# Study guide: binder mutations against a DUF4440 domain-containing protein

The target is a bacterial DUF4440 domain-containing protein.

Target sequence: MIEEERIREAERARLRALVSADIVTAQRHHAPDFQLITPIGVVLSREQYLGAIAARQLRYLSWEPEEIAVRAYGSAAVIRYRSQLEVIFGGHHVPLSGYWHTDSYEYQDDRWVAVWSQATAVNREFG

Starting binder sequence: NYSEAELDLVFGELLLVLLIATYDLENVDDEDGAREALRSAERALELVREIARQYDFSEEFQRALREAIRRLERAMEEVRRRYGQ

In silico complex, binder last:
């Protein structure tokens, strides 16, 4: 499906922008009311999230998605995938780990943008 | 009992919460922004303290959290002083 592949490409581009700390590009991939829900249930707004990356308080060293499942319904979609990602929080290194991701997407201003992103840590990825 | 990986992740997230709140306070530029940042910082402190009680962090992690909390509290005091909050 052409539209599903566009959504997969939007997610991959979003992740690349986050890893490269390209804030201008990253902002284009997130709705103004975007929220990130972290593995421990913290909620971050788009401004908090991208601001933390811009200030180098949150640094993705890598974020590699596996196959991205897509369910699209008109101008809305939900994606789900597993990833391996490695992150530094304020100088504290969290080793490369596995996560499940579920993101909601909406079609806004001629592009697909992330609206909600939620991650769940997968223990087995370390062992 | 928590794996070392889970402790690293939780610790990292708590640090991030404190750092975001501190950054927001350090960059307020009006009274409305100050009020919002102070309220968010108070919620961040409560969240961090509640979650930290649930984990048996190393002394190194505990010290780092205390230092980040002190930095946040200093930023809160400065904003309160500057904006009469």
């Amino acid at each position: 499906m052409i539209e599903e592949e566009r959504i997969r490409e939007a997610e991959r581009a979003r992740l690349r922008a986050l890893v490269s700390a390209d804030i201008v590009t990253a902002q284009r991939h997130h709705a103004p009311d975007f929220q990130l829900i972290t593995p421990i249930g913290v909620v971050l707004s788009r401004e908090q999230y991208l601001g933390a990356i811009a200030a180098r308080q949150l640094r993705y060293l890598s974020w590699e998605p596996e196959e991205i499942a897509v369910r699209a319904y008109g101008s809305a979609a939900v994606i789900r995938y597993r990833s391996q990602l490695e992150v530094i929080f304020g100088g504290h290194h969290v080793p490369l780990s596995g996560y499940w991701h579920t993101d909601s997407y909406e079609y806004q201003d001629d592009r697909w943008v992330a609206v909600w992103s939620q991650a769940t840590a997968v223990n087995r990825e370390f062992g | 009992n928590y794996s070392e990986a889970e402790l690293d992740l939780v610790f990292g997230e708590l640090l991030l919460v404190l750092l975001i709140a501190t950054y927001d306070l350090e960059n307020v530029d009006d009274e409305d922004g100050a009020r919002e940042a102070l309220r968010s910082a108070e919620r961040a402190l409560e969240l961090v303290r509640e979650i930290a009680r649930q984990y048996d962090f190393s002394e190194e992690f505990q010290r780092a959290l205390r230092e980040a909390i002190r930095r946040l509290e200093r930023a809160m005091e400065e904003v309160r002083r500057r904006y009469g909050q």

The structures and the outcomes below are all computed by models, and no laboratory experiment has checked any of them.

## Trial 1

Problem: The starting binder is the first working design. Its Phe11, on helix 1, packs against the target's His92, as does the binder's Phe61 on helix 3. The mutation is glutamine in place of Phe11, which swaps an aromatic side chain for a polar one of moderate size. What happens to predicted binding?

Solution: Predicted binding is weaker, so Phe11 stays. Gln11 still lies against His92 and even gains a hydrogen bond to it. Around it, though, the binder's Asp8 loses its side-chain hydrogen bond to His92, and Phe61 no longer touches that histidine. A likely reason is that a polar side chain is a poor substitute for an aromatic one beside the histidine ring, and the new hydrogen bond does not make up for it.

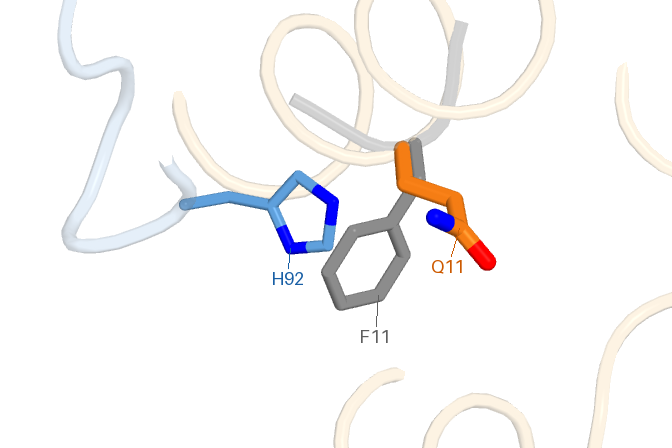
Glutamine in place of the binder's Phe11, near the target's His92; the old side chain is gray, the new one orange and the target's residues blue. These views use one predicted model apiece and draw its polar contacts as dashes; some don't hold up in repeat predictions, and the text doesn't count them.

## Trial 2

Problem: Leu19, also on helix 1 of the binder, packs on the target's Gln57. The mutation is lysine in place of Leu19, bringing a longer side chain with a positive charge. Does the model favor it?

Solution: The mutant comes out level with the working design, and Leu19 is kept. Lys19 packs on the target's Gln57 and Gly90, and its side chain hydrogen-bonds to the backbone of Gly90. Meanwhile Asp8 gives up the hydrogen bond from its own backbone to His92. The gain and the loss may roughly cancel.

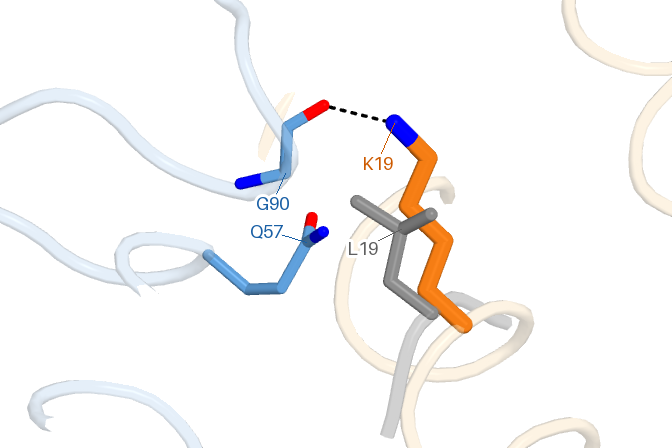
Lysine in place of the binder's Leu19, with the target's Gln57 and Gly90.

## Trial 3

Problem: Two mutations are made together: glycine in place of Leu19, and tryptophan in place of Phe61. Leu19 packs on the target's Gln57, while Phe61 packs on His92. One change removes a side chain; the other enlarges an aromatic one. Where does the pair rank?

Solution: The pair ranks higher, and both mutations are carried forward. Gly19 now makes a hydrogen bond from its backbone to Gln57, and Trp61 still packs on His92. Asp8 loses its backbone hydrogen bond to His92. Tryptophan offers a broader aromatic surface than phenylalanine, which may help, but the two changes arrive together and this trial cannot say which one matters.

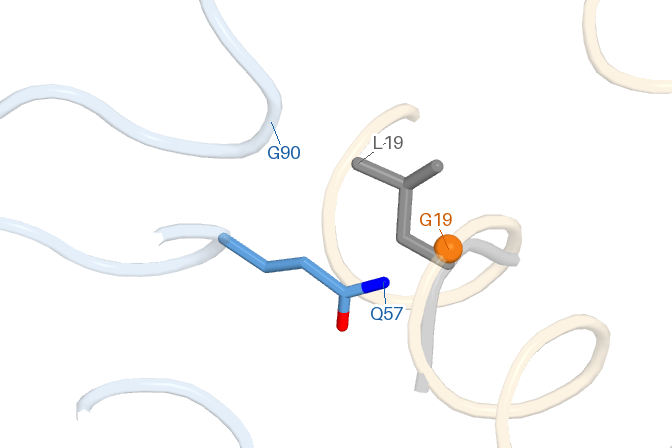
Glycine in place of the binder's Leu19, with the target's Gln57 and Gly90.

## Trial 4

Problem: In the working design, the binder's Leu9 on helix 1 packs on the target's Pro39, Phe89 and Val94, a largely greasy patch. The mutation is threonine in place of Leu9, which is smaller and carries a hydroxyl group. Is the mutant more likely to bind?

Solution: It is less likely to bind, by the model, and Leu9 remains. Thr9 keeps Pro39 and gains a hydrogen bond to the target's Tyr99, but its contacts with Phe89 and Val94 are gone. Nearby, the binder's Glu13 picks up packing on Pro39 and a hydrogen bond to the backbone of Ile40. The probable cause is lost hydrophobic contact, which these polar gains do not repay.

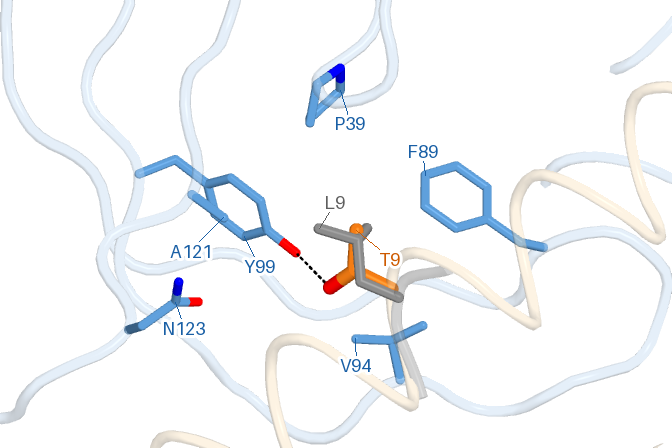
Threonine in place of the binder's Leu9, with the target's Pro39, Phe89, Val94, Tyr99, Ala121 and Asn123.

## Trial 5

Problem: Asp24, toward the end of the binder's helix 1, sits close to the target's Gln48 but makes hardly any contact with it. The mutation is glutamate in place of Asp24: the same charge on a slightly longer side chain. Does the extra length count?

Solution: The mutant comes out ahead in the prediction, and Glu24 joins the working design. It forms a hydrogen bond to Gln48 that Asp24 did not make. Elsewhere, Asp8 gains packing on His92, while the binder's Tyr23 loses its contact with the target's Ala55. Since the charge is unchanged, the added reach is the likeliest explanation.

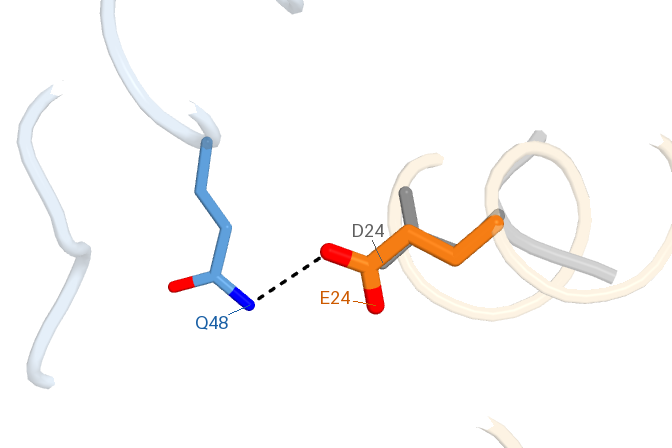
Glutamate in place of the binder's Asp24, with the target's Gln48.

## Trial 6

Problem: Two mutations come together on helix 1: arginine in place of Glu13, and glutamine in place of Glu24. Glu13 hydrogen-bonds to the target's Thr38 and packs on Thr38, Ile40 and Phe89. Glu24 holds its hydrogen bond to Gln48. What does losing both negative charges do?

Solution: The double mutant is computed to be strongly unfavorable, far behind the working design, which keeps both glutamates. Arg13 still packs on Thr38, Ile40 and Phe89, and adds Pro39, but it has no hydrogen bond to Thr38. Gln24 scarcely meets Gln48. Other binder residues lose contacts too: Asp8 with His92, Leu9 with Val94 and Leu15 with Gly90. Reversing the charge at position 13 may be a large part of the damage, though the trial does not separate the two changes.

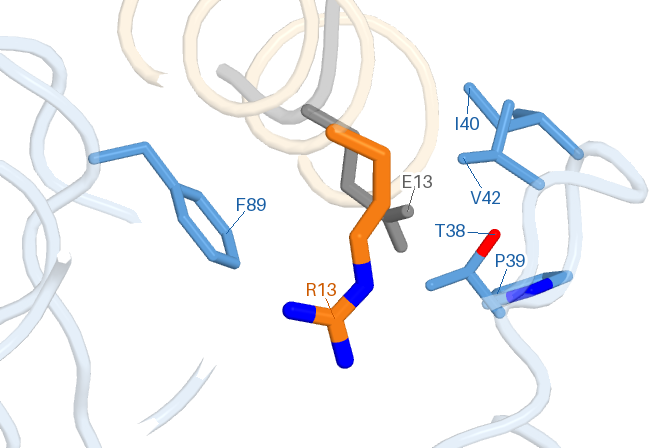
Arginine in place of the binder's Glu13, with the target's Thr38, Pro39, Ile40, Val42 and Phe89.

## Trial 7

Problem: Position 9 is tested again, this time with isoleucine in place of Leu9. The old residue packs on the target's Pro39, Phe89 and Val94. The new one is just as greasy and has the same number of atoms, but it branches at a different point. Is that close enough?

Solution: It is not, according to the model: the mutant ranks lower, and Leu9 stays. Ile9 packs on Pro39 and Tyr99 but misses Phe89 and Val94, the same two contacts that threonine lost here. Shape, and not greasiness alone, seems to matter at this position.

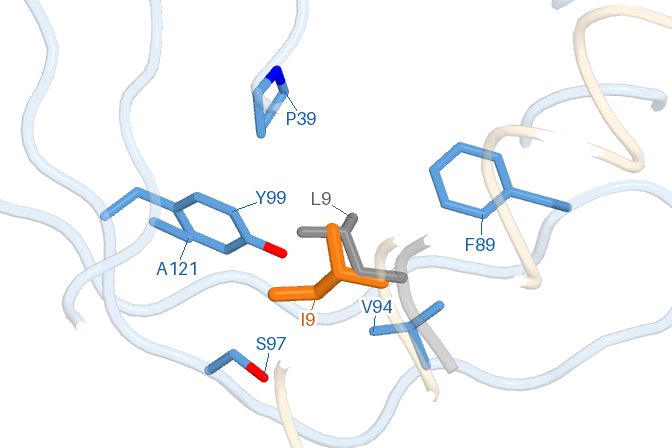
Isoleucine in place of the binder's Leu9, with the target's Pro39, Phe89, Val94, Ser97, Tyr99 and Ala121.

## Trial 8

Problem: Two greasy residues at the edge of the interface shrink at once: alanine in place of Leu14 on helix 1, and valine in place of Ile51 on helix 2. Each of the old residues only grazes the target's Ile40. Can such slight contacts be trimmed without cost?

Solution: The model says no. Predicted binding is weaker, and neither mutation is kept. Ala14 and Val51 both lose even their light touch on Ile40. Reduced hydrophobic bulk is a plausible reason, but the contacts were slight to begin with, and the pair leaves open which change is responsible.

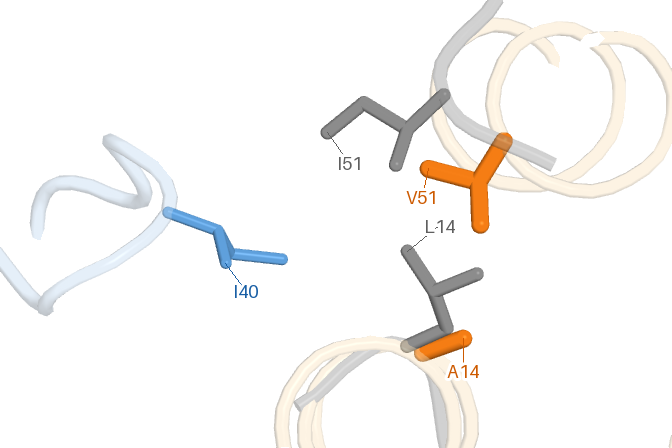
Alanine in place of the binder's Leu14 and valine in place of its Ile51, with the target's Ile40.

## Trial 9

Problem: Here serine takes the place of Tyr23 on helix 1, and lysine takes the place of Ile69 on helix 3. Tyr23 barely meets the target's Gln57, and Ile69 has no steady contact with the target. How does the pair fare?

Solution: The pair is computed to be favorable, and both mutations enter the working design. Ser23 makes a hydrogen bond to Gln57, a better-defined contact than the large tyrosine had. Lys69 still touches nothing on the target. The small polar serine seems well suited to a polar neighbor, but a contribution from Lys69 cannot be excluded.

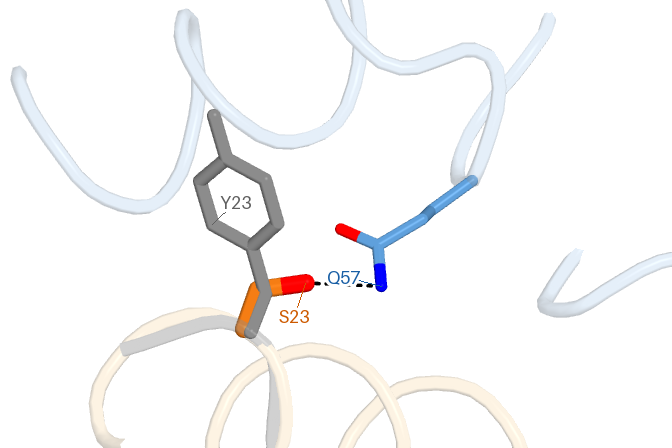
Serine in place of the binder's Tyr23, with the target's Gln57.

## Trial 10

Problem: The mutations are phenylalanine in place of Leu7 and lysine in place of Gly19, both on helix 1. Leu7 has no steady contact with the target, while Gly19 hydrogen-bonds through its backbone to Gln57. Does the charged side chain do better now that the rest of the design has changed?

Solution: There is no real difference in predicted binding, and the working design keeps Leu7 and Gly19. Lys19 exchanges the bond to Gln57 for packing on the target's Gly90 and a side-chain hydrogen bond to that residue's backbone. The binder's Leu16 also comes to rest on Gly90, and Phe7 contacts nothing. One set of contacts appears to replace another of similar worth.

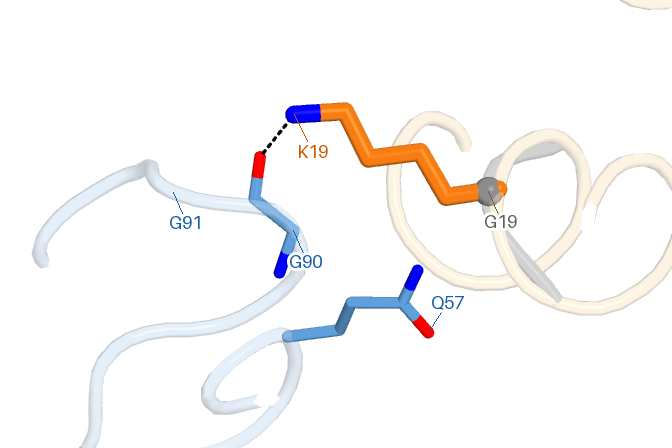
Lysine in place of the binder's Gly19, with the target's Gln57, Gly90 and Gly91.

## Trial 11

Problem: Leucine in place of Gly19 and phenylalanine in place of Trp61 restore the starting residues at both positions. Gly19 offers its backbone hydrogen bond to Gln57, and Trp61 packs on His92. Does undoing the earlier pair undo its benefit?

Solution: Apparently not, since the reverted design ranks about level; the working design still keeps Gly19 and Trp61. Leu19 only brushes Gln57 and Gly90, and Phe61 packs on His92 just as tryptophan did. Asp8 regains its backbone hydrogen bond to His92 but loses packing on Val94. The contacts do not explain why this pair helped earlier and makes no clear difference now.

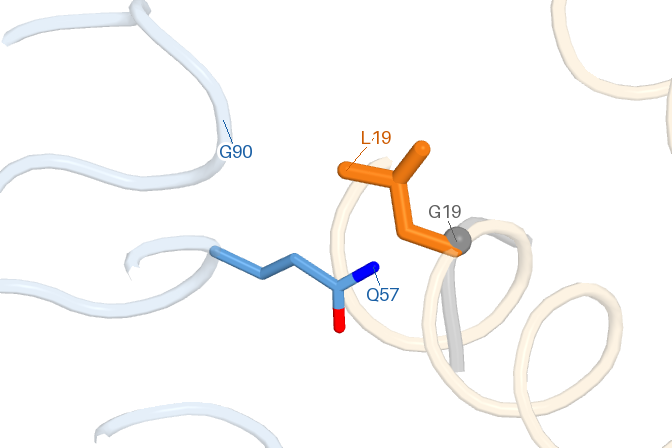
Leucine in place of the binder's Gly19, with the target's Gln57 and Gly90.

## Trial 12

Problem: Asparagine in place of Asp8 removes a negative charge on helix 1, and leucine in place of Ile51 reshapes a greasy residue on helix 2. Asp8 hydrogen-bonds to His92 and packs on His92, Val94 and Pro95 of the target. Ile51 just reaches Ile40. Is the charge needed?

Solution: The prediction shows no clear change, and neither mutation is adopted. Asn8 keeps the hydrogen bond to His92 and the packing on His92 and Pro95, but loses Val94. Leu51 still only skims Ile40. Elsewhere, Glu24 gains packing on Gln48 and the binder's Val17 loses Val42. At position 8, a polar side chain that can hydrogen-bond may matter more than its charge.

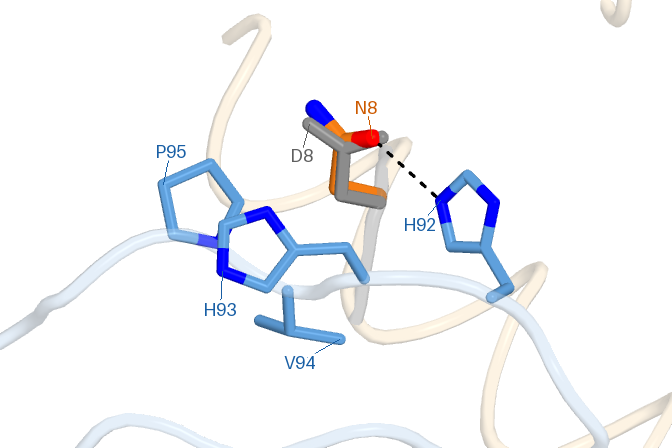
Asparagine in place of the binder's Asp8, with the target's His92, His93, Val94 and Pro95.

## Trial 13

Problem: Alanine replaces both Gly19 on helix 1 and Asp32 on helix 2. Gly19 has its backbone hydrogen bond to Gln57; Asp32 has no steady contact with the target. What does a single methyl group at position 19 change?

Solution: Very little, as the double mutant is computed to be on a par with the working design, which stays as it is. Ala19 packs on Gln57 in place of the backbone hydrogen bond, and Ala32 remains out of contact. Position 19 again seems to accept one modest contact in exchange for another.

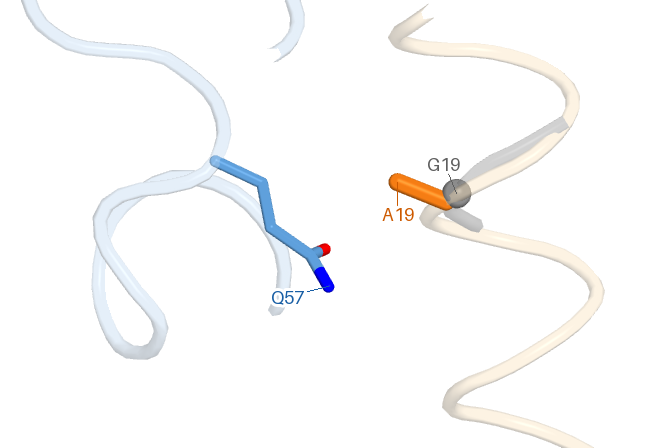
Alanine in place of the binder's Gly19, with the target's Gln57.

## Trial 14

Problem: Asp29 lies in a loop of the binder and makes no steady contact with the target. The mutation is threonine in place of Asp29, which removes a negative charge. Can it shift the prediction?

Solution: It leaves the ranking essentially unchanged, and Asp29 stays. Thr29 does not contact the target either, which fits the flat result.

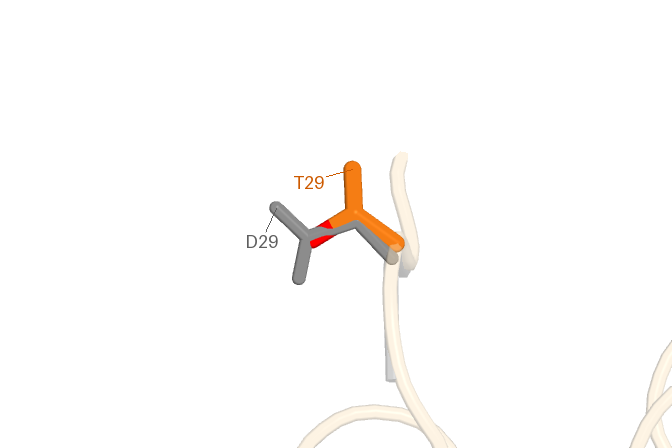
Threonine in place of the binder's Asp29, with no target residue close enough to be drawn.

## Trial 15

Problem: Ile51 on helix 2, which barely reaches the target's Ile40, is now changed alone. The mutation is threonine in place of Ile51, a smaller and more polar side chain. Is the slight contact worth keeping?

Solution: Predicted binding is about equal with or without it, and Ile51 is retained. Thr51 has no steady contact with the target. The greasy touch on Ile40 probably contributes little.

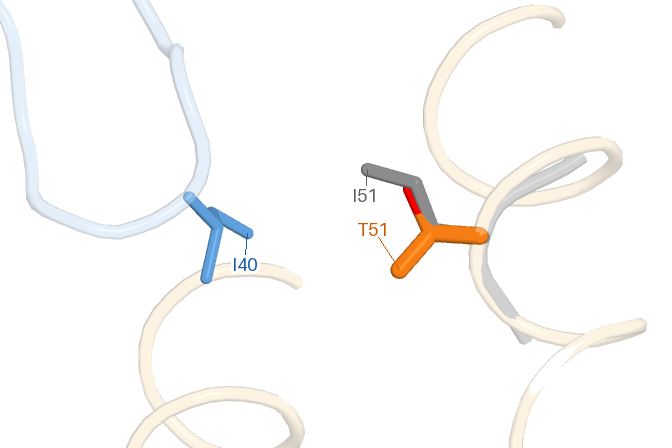
Threonine in place of the binder's Ile51, with the target's Ile40.

## Trial 16

Problem: Arginine replaces both Glu36 on helix 2 and Gln62 on helix 3. Neither old residue contacts the target. Do two new positive charges away from the interface alter the outcome?

Solution: The model sees no meaningful difference, and neither arginine is carried forward. Both new side chains stay clear of the target. Asp8 loses its packing on His92, yet the ranking holds. Distance from the target is the simplest explanation for the small effect.

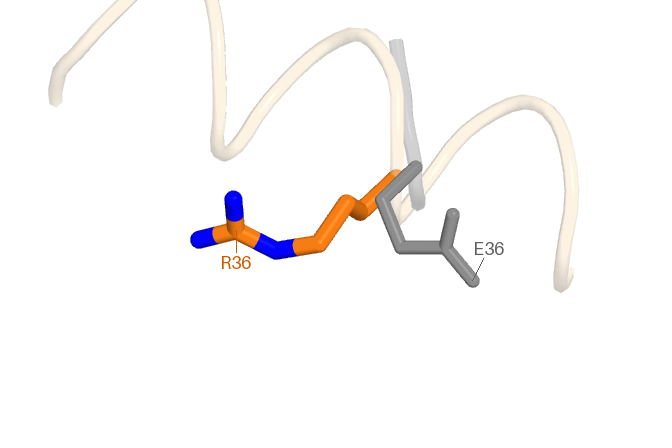
Arginine in place of the binder's Glu36, with no target residue close enough to be drawn.

## The final design

The best design overall is the one standing after Trial 9, with Gly19, Ser23, Glu24, Trp61 and Lys69. It ranks far higher than the starting binder in the prediction, and the model is confident of its interface.

Final binder sequence: NYSEAELDLVFGELLLVLGIATSELENVDDEDGAREALRSAERALELVREIARQYDFSEEWQRALREAKRRLERAMEEVRRRYGQ

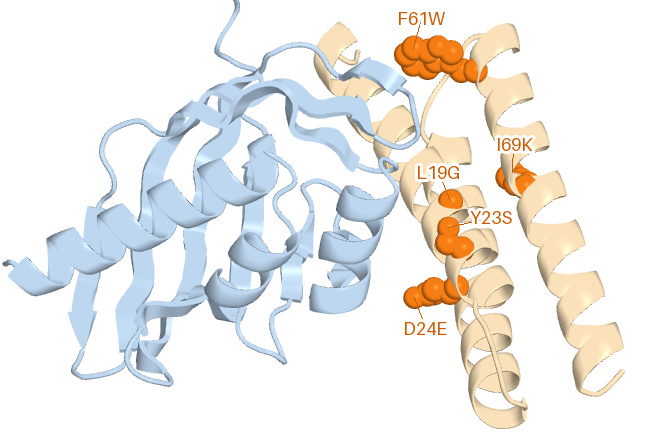
The whole final complex, with the target in pale blue, the binder in pale orange and the side chains that differ from the start as orange spheres.

## What this target wants from a binder

The predictions favor a binder whose helix 1 carries most of the interface. Position 9 needs leucine, set against the target's Pro39, Phe89 and Val94; threonine and isoleucine both rank lower there. Position 11 favors phenylalanine over glutamine beside His92, and position 61 on helix 3 adds a second aromatic, with no clear preference between phenylalanine and tryptophan.

Polar residues work best where they have a partner. Glutamate suits position 24, where it reaches Gln48 and aspartate does not. Glutamate at 13, facing Thr38, looks valuable, though arginine was tried there only alongside a change at 24. Serine at 23 meets Gln57, but it arrived together with Lys69. At position 8, aspartate and asparagine both hydrogen-bond to His92.

Position 19 is tolerant: in the later designs, glycine, alanine, leucine and lysine all rank about the same. So is position 51, where leucine and threonine make no clear difference. That hints that Leu14 mattered more in the trial that trimmed both, without proving it.

The predictions advise against polar or reshaped side chains in the greasy patch around position 9, and against a positive charge at 13. They also suggest expecting little from mutations that never come near the target.